Redesigning a small helical binder for a Streptomyces HEAT repeat protein

The binder covered a mostly helical surface near the N-terminus of a HEAT repeat domain-containing protein from Streptomyces. Small and aliphatic side chains filled the middle of this surface, with charged and polar ones around its rim. No binder described here was made or assayed, so every structure and every effect on binding is a computed prediction.

Target sequence: MRAVERLVTIALSDESHPVRESALHATCAAATHHELPYRVVEPLAVAADDFEPVLLDYVLGILAATHDPAALPVVERFLRHPHPEVRRVAAEEVRELRRSRESARPTAGGSPDVRRICSA

Starting binder, 75 residues: MKKFMTEEEREEFIEEIIQGAINEGIHGNVERFYELLARILKDADENAEDEEDFEELLEEYIELAGASFKRRSRR

Predicted complex (target, then binder):
């Protein structure tokens, strides 16, 4: 958990764009192996508007991977983002967050969701 | 200034980690992996409270970085 908090800090502040991307990629990997509390990744949500599209895709995936209802309104803001890839990622992650909130609903379709950023 | 690991020790440790990943057949971007490892090792040295804390933080960092390196790129 502490290492994830440090990776989030690096993603927000490091001078090197490749290091920032790698930190986000590692945070995504952590989200695959652990259920991260929203508070740990919340700084990414606060600064979300400051990320370029490539990094923003990672941020949206990380926030959604918490499965916390607080992530939903943040990710929803990006459904109308100018960049089409950001809109695609936001739509997929909103779908997953809504599914998690409605846990009584069957996961109809059963389609593997390998398109989600952190599930890769 | 050394707290828990000298710069030379960090470089040797990073090279060992990368060589291990290459030996496992992982072909990710080695330069980016090196840069991330260098940053997180320095961060661990700067932010740990004592040697036990440093070792715990380092272990967490290496596990996460390794898992990240093994993942497919988004490309």
């Amino acid at each position: 958990m502490r290492a994830v908090e440090r990776l989030v800090t690096i993603a927000l502040s490091d001078e090197s764009h490749p290091v920032r991307e790698s930190a986000l990629h590692a945070t995504c990997a952590a989200a695959t192996h652990h259920e991260l509390p929203y508070r740990v990744v919340e700084p990414l949500a606060v600064a979300a508007d400051d990320f370029e599209p490539v990094l923003l895709d990672y941020v949206l995936g990380i926030l959604a991977a918490t499965h916390d209802p607080a992530a939903l309104p943040v990710v929803e803001r990006f459904l109308r983002h100018p960049h089409p890839e950001v809109r695609r990622v936001a739509a997929e992650e909103v779908r997953e967050l809504r599914r998690s909130r409605e846990s009584a609903r069957p996961t109809a379709g059963g389609s593997p969701d390998v398109r989600r950023i952190c599930s890769a | 200034m050394k707290k828990f690991m000298t710069e030379e020790e960090r470089e040797e440790f990073i090279e060992e980690i990368i060589q291990g990943a290459i030996n496992e057949g992982i072909h990710g971007n080695v330069e980016r992996f090196y840069e991330l490892l260098a940053r997180i090792l320095k961060d661990a040295d700067e932010n740990a409270e004592d040697e036990e804390d440093f070792e715990e933080l380092l272990e967490e960092y290496i596990e996460l970085a390794g898992a990240s390196f093994k993942r497919r790129s988004r490309r």

The binder met the target through its second and third helices. At the outset, its L57, Y61 and L64 lay across target A3 and neighbouring residues, while its R32, R39, D43 and D53 formed salt bridges with target E21, D14, R6 and R2, respectively. Substitutions are always in the binder, and each design is compared with the working design, the best one up to that point.

1. The first design combined E35→K, L36→V and A48→Y, and came out far behind in the prediction. It could not be placed reliably on the target. On helix 2, L36 had rested against target S22 and E35 had grazed target S16, P18 and V19, while A48, in a loop, had just reached target R2. The shorter valine or the charge reversal may have hurt, but the three effects could not be separated.

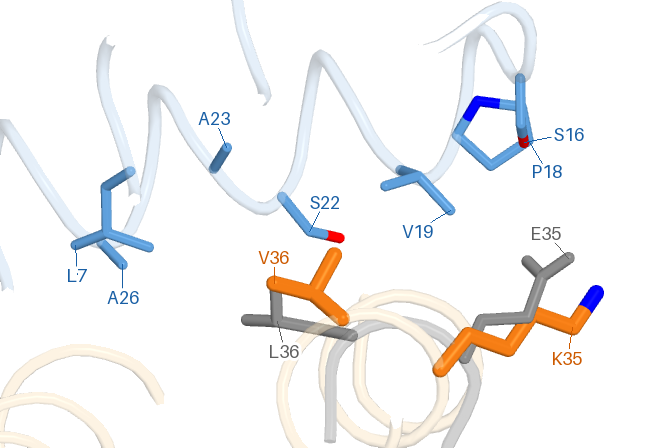
L36→V and E35→K near target S16, P18, V19 and S22, with old side chains in gray, new ones in orange and target residues in blue. Throughout, dashed lines are the polar contacts of just the one model drawn; a bond that most other predictions lack is treated as absent in the text.

2. With L36→F, Y61→L and S68→G, the modelled interface improved. Where L36 had met only target S22, the phenylalanine spread across L7, S22, A23 and A26, a largely nonpolar patch well suited to a flat ring. On helix 3, L61 kept the tyrosine's contacts with target A3 and L7 but not R6, against which binder D43 and N47 now lay. G68 gave up the serine's hydrogen bonds to target H25 and A26. Elsewhere, binder E35 gained a hydrogen bond to target S16, while binder E60 and R71 each lost one to the target backbone. Better nonpolar burial plausibly outweighed the lost polar contacts, although no single substitution could be credited. This became the working design.

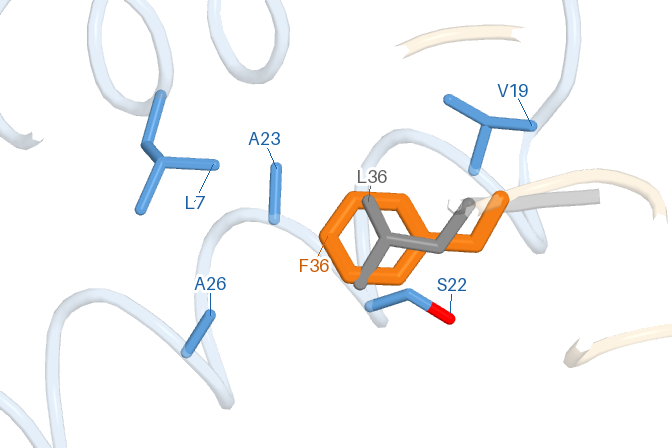
L36→F beside target L7, S22, A23 and A26.

3. I40→M, E60→W and F69→H together made the modelled interface deteriorate sharply, leaving no dependable binding geometry. I40 had only brushed target L7 and I10, E60 had skimmed target A3, and F69 had made no lasting contact with the target. So little was at stake directly that crowding by the tryptophan, or disturbed packing within the binder, seemed possible, but the contacts did not settle it.

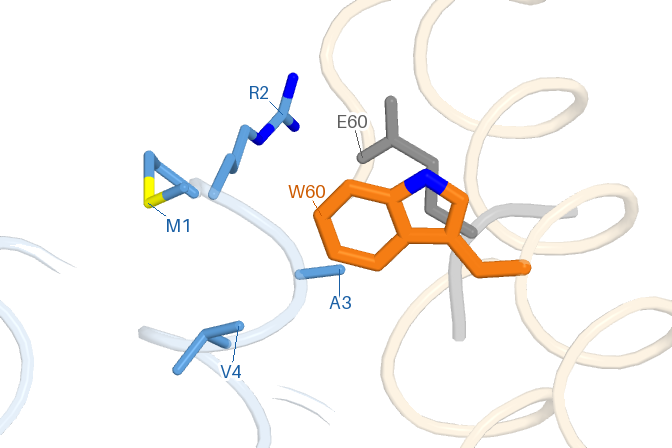
E60→W near target R2, A3 and V4, with the variant superimposed on the earlier design's pose.

4. The single substitution R72→F was predicted to make the binder hold more tightly. Near the end of helix 3, the arginine had found no stable partner, whereas the phenylalanine settled against target H25, C28 and Y58. Two aromatic side chains and a cysteine are good company for a phenyl ring, which probably anchored this end of the helix. The gain came despite lost contacts between binder R39 and target I10 and between binder L64 and target A3. F72 was carried forward into the working design.

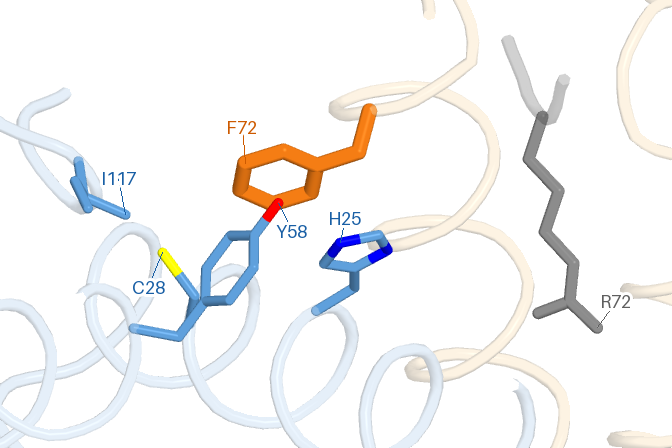
R72→F among target H25, C28 and Y58, with the previous binder superimposed on the new pose.

5. E35→L came out behind in the prediction. The glutamate had hydrogen-bonded to target S16 and leaned on V19, but the leucine could not make that bond and only grazed V19. Binder R39 regained target I10, while the distant binder F72 lost target C28 and Y58. A shift in how the whole binder sat may therefore have mattered more than the local change.

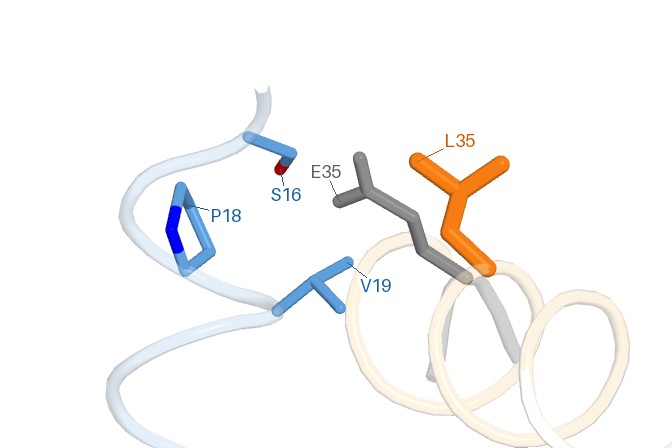
E35→L beside target S16, P18 and V19.

6. At the same position, E35→W left predicted binding essentially unchanged. Like leucine, tryptophan gave up the S16 hydrogen bond and made only glancing contact with target V19. Binder R39 again picked up target I10, and it lay less closely against D14, but this time F72 kept its partners. The S16 bond thus appeared dispensable, and the large ring found little to bury itself against. The working design kept E35.

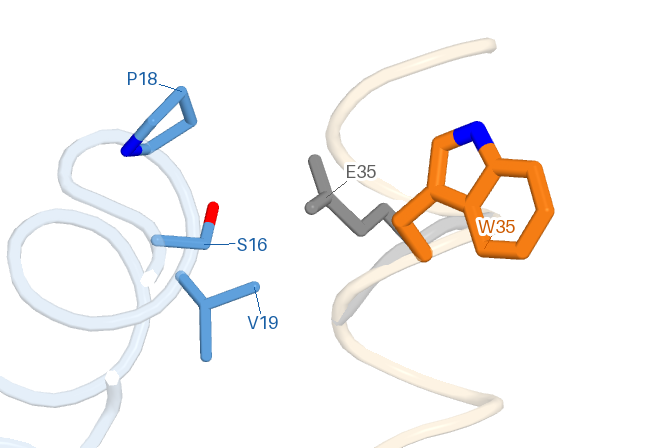
E35→W beside target S16, P18 and V19.

7. A design carrying R39→Y, I40→E and D43→W was predicted to bind much more weakly, and no trustworthy complex emerged. R39 had paired with target D14 and lain against V19, and D43 had paired with target R6 and lain against I10. Neither aromatic replacement could form a salt bridge, and the glutamate put a charge close to the nonpolar target I10. Any of these changes could have contributed.

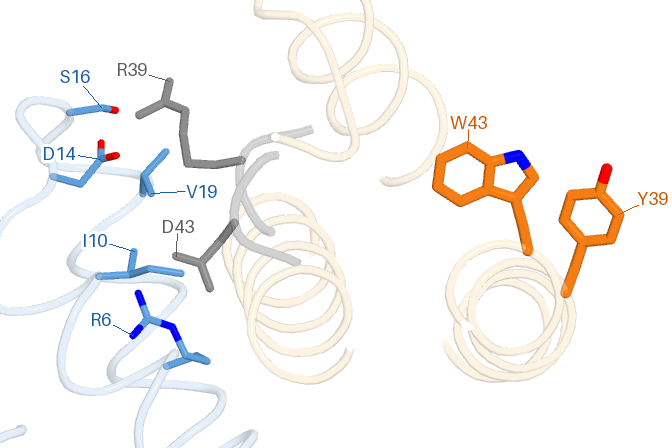
R39→Y and D43→W near target R6, I10, D14 and V19, with the variant superimposed on the earlier design's pose.

8. Three substitutions on helix 3, L61→T, A67→L and F72→Y, put the design far behind in the prediction. T61 kept target L7 but lost A3, and L67 lost even the alanine's faint contact with target A29 and H33. Y72 made no persistent contact where the phenylalanine had engaged target H25, C28 and Y58. Binder L57 and L64 picked up target R6 and A3, respectively, without rescuing the design. The added hydroxyl may have fitted poorly at position 72, though it was never tried alone.

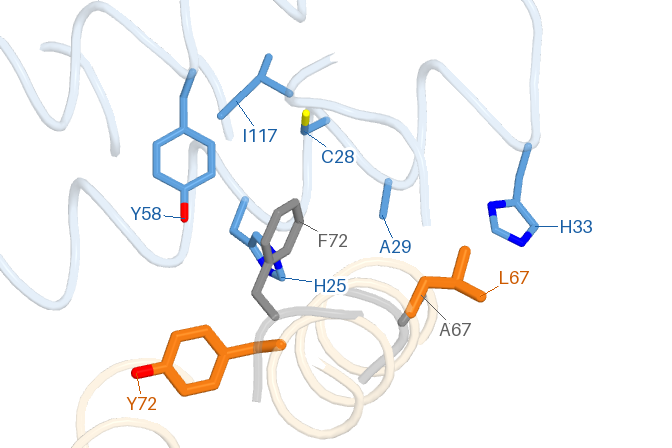
F72→Y and A67→L near target H25, C28, A29, H33 and Y58.

9. The modelled interface deteriorated with I40→L. The isoleucine had lightly touched target I10, and the leucine touched L7 and I10 just as lightly. These contacts did not explain the result.

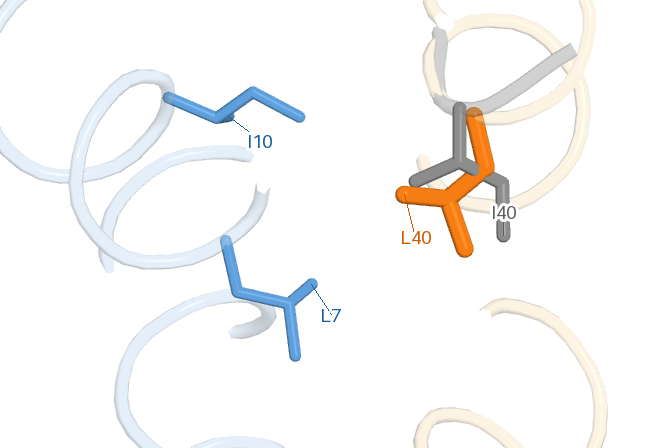
I40→L next to target L7 and I10.

10. On its own, A67→F gave a binder predicted to bind more weakly. The ring made real contact with target A29 and H33, which the alanine had hardly reached, and binder R39 regained target I10. However, binder F72 came away from target C28 and Y58. Extra bulk at position 67 may have propped up the end of helix 3, trading a valuable contact for a poorer one.

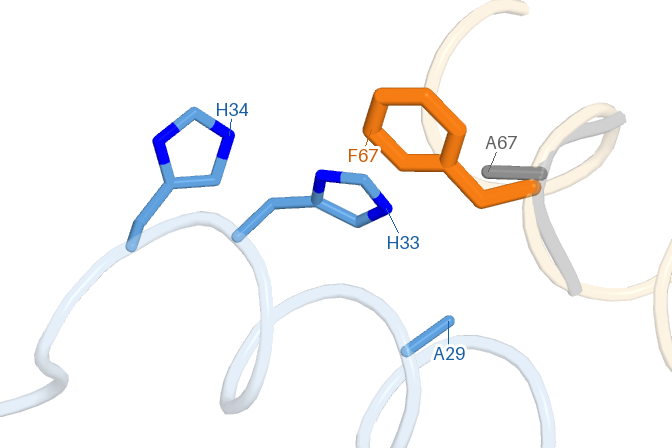
A67→F beside target A29, H33 and H34.

11. R32→Y fell behind the working design in the prediction. The tyrosine preserved the arginine's contact with target P18 but could not replace its salt bridge to E21. Binder R71 gained a contact with target A29 and hydrogen bonds to T32 and the C118 backbone, while binder F72 lost target C28. The missing charge pair was the most direct explanation, and the new hydrogen bonds evidently did not compensate.

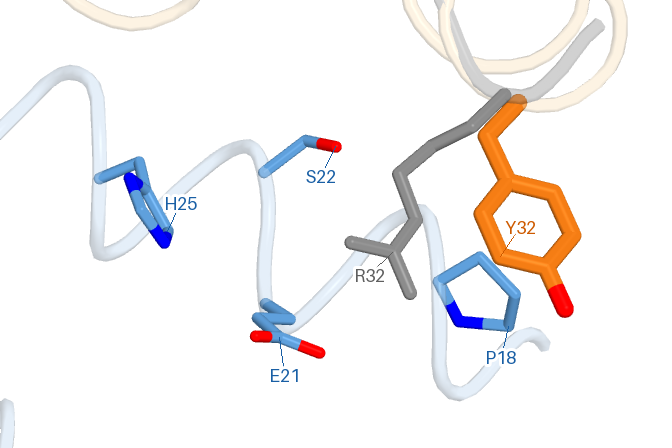
R32→Y near target P18, E21, S22 and H25.

12. Predicted binding weakened with A65→I. The larger side chain did no more than the alanine had, just brushing target A26. Around it, binder L64 moved from target A30 toward A3 and V4, and binder F72 lost target H25 and C28. This suggested that the branched residue had displaced helix 3 without adding useful contact.

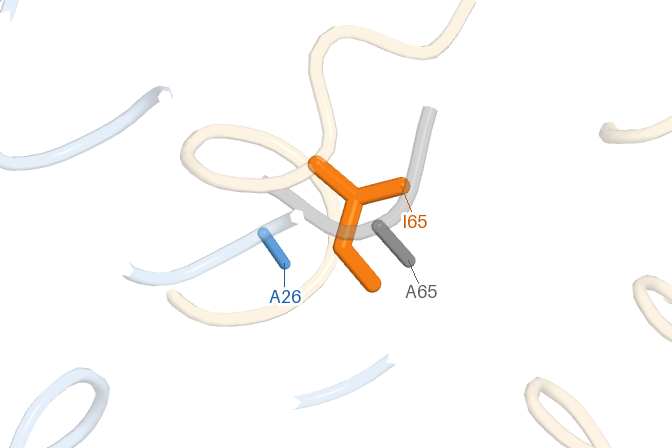
A65→I beside target A26.

13. The charge reversal E60→K came out behind in the prediction. Both side chains lay against target A3, and no other contact changed. A lysine could be unwelcome near the target's arginine-bearing first helix, but the contacts themselves offered no explanation.

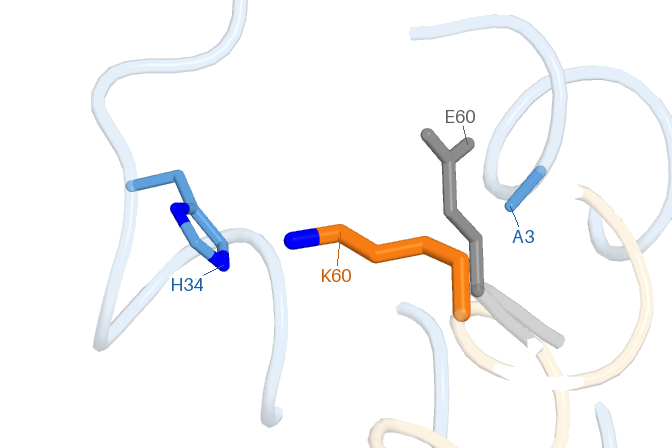
E60→K near target A3 and H34.

14. When F36→S, A48→E and L61→Q were combined, the modelled interface deteriorated severely, and the binder had no well-defined position. F36 had covered target L7, S22, A23 and A26, and L61 had covered A3 and L7, whereas A48 had been marginal. Putting polar side chains at two positions that shared target L7 probably dismantled the nonpolar centre of the interface.

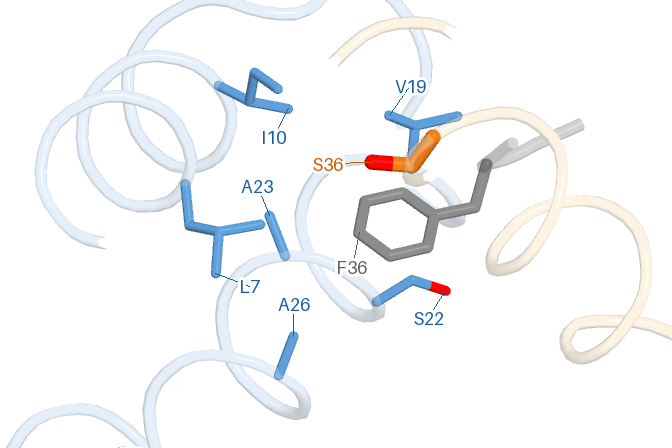
F36→S facing target L7, S22, A23 and A26.

15. A binder with E35→N, F36→G and D53→S was predicted to bind far more weakly, and could not be positioned with any certainty. Glycine left nothing to cover the patch beneath F36, and serine removed the charge that had paired with target R2. Since position 35 had tolerated tryptophan, those two losses were likelier causes than the change beside target S16, although neither was isolated.

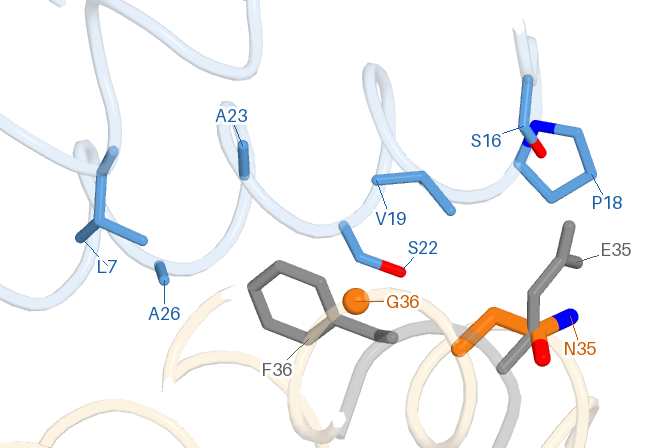
F36→G and E35→N near target L7, S16, V19, S22, A23 and A26.

16. The combination of E35→Y, N47→D and A67→F came out far behind in the prediction. N47, on helix 2, had made a backbone hydrogen bond with target R2 and rested on R6, and the aspartate instead formed salt bridges with both arginines. Y35 lost target S16 and only grazed V19, and F67 lay against target H33. Binder R39 gained target I10 and binder L64 gained A3 and V4, but F72 lost target C28 and Y58, as it had with A67→F alone. The new salt bridges did not rescue the combination, and their own worth remained unknown.

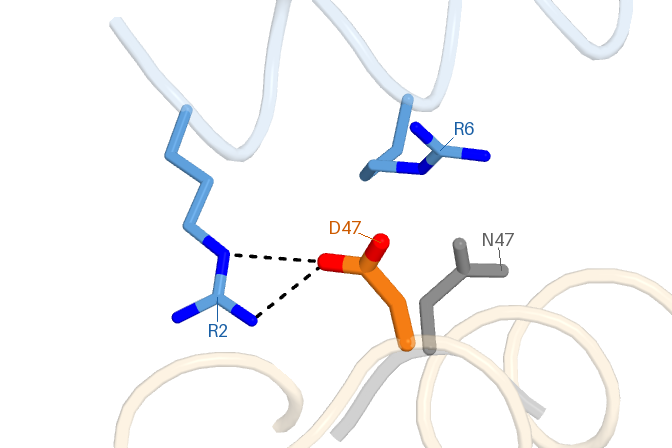
N47→D beside target R2 and R6.

The best design overall was design 4, carrying L36→F, Y61→L, S68→G and R72→F. Its interface was modelled with confidence, and it was predicted to bind much more tightly than the starting binder.

Final binder sequence: MKKFMTEEEREEFIEEIIQGAINEGIHGNVERFYEFLARILKDADENAEDEEDFEELLEELIELAGAGFKRFSRR

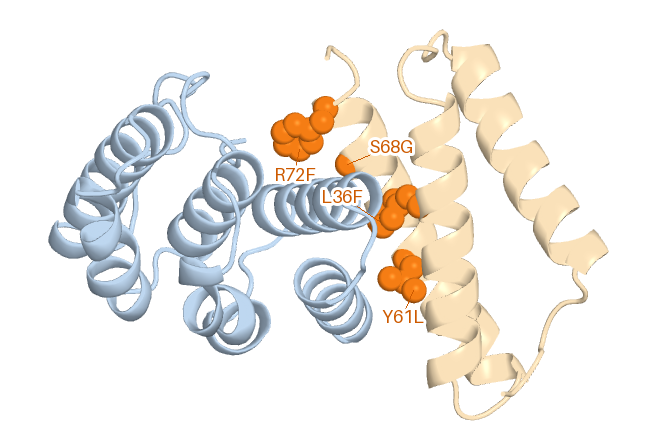
The final complex, with the target in pale blue, the binder in pale orange and side chains that differ from the start as orange spheres.

For this target, the predictions favored two phenylalanines on the binder: F36 over target L7, S22, A23 and A26, and F72 against target H25, C28 and Y58. Only F72 was shown to help by itself, and several weaker designs had loosened its contacts. Binder leucines 57, 61 and 64 completed the nonpolar cover over target A3, L7 and A30. Around the rim, the favored design kept complementary charges, with binder R32, R39, D43 and D53 facing target E21, D14, R6 and R2, respectively.

The predictions argued against added bulk at binder positions 65 and 67, tyrosine at 32, leucine at 35 or 40, and lysine at 60. Small or polar residues at 36, polar ones at 61 and tyrosine at 72 were also disfavored, though only in combination with other substitutions. A new contact was of little predicted use when it came at the cost of those made by F72.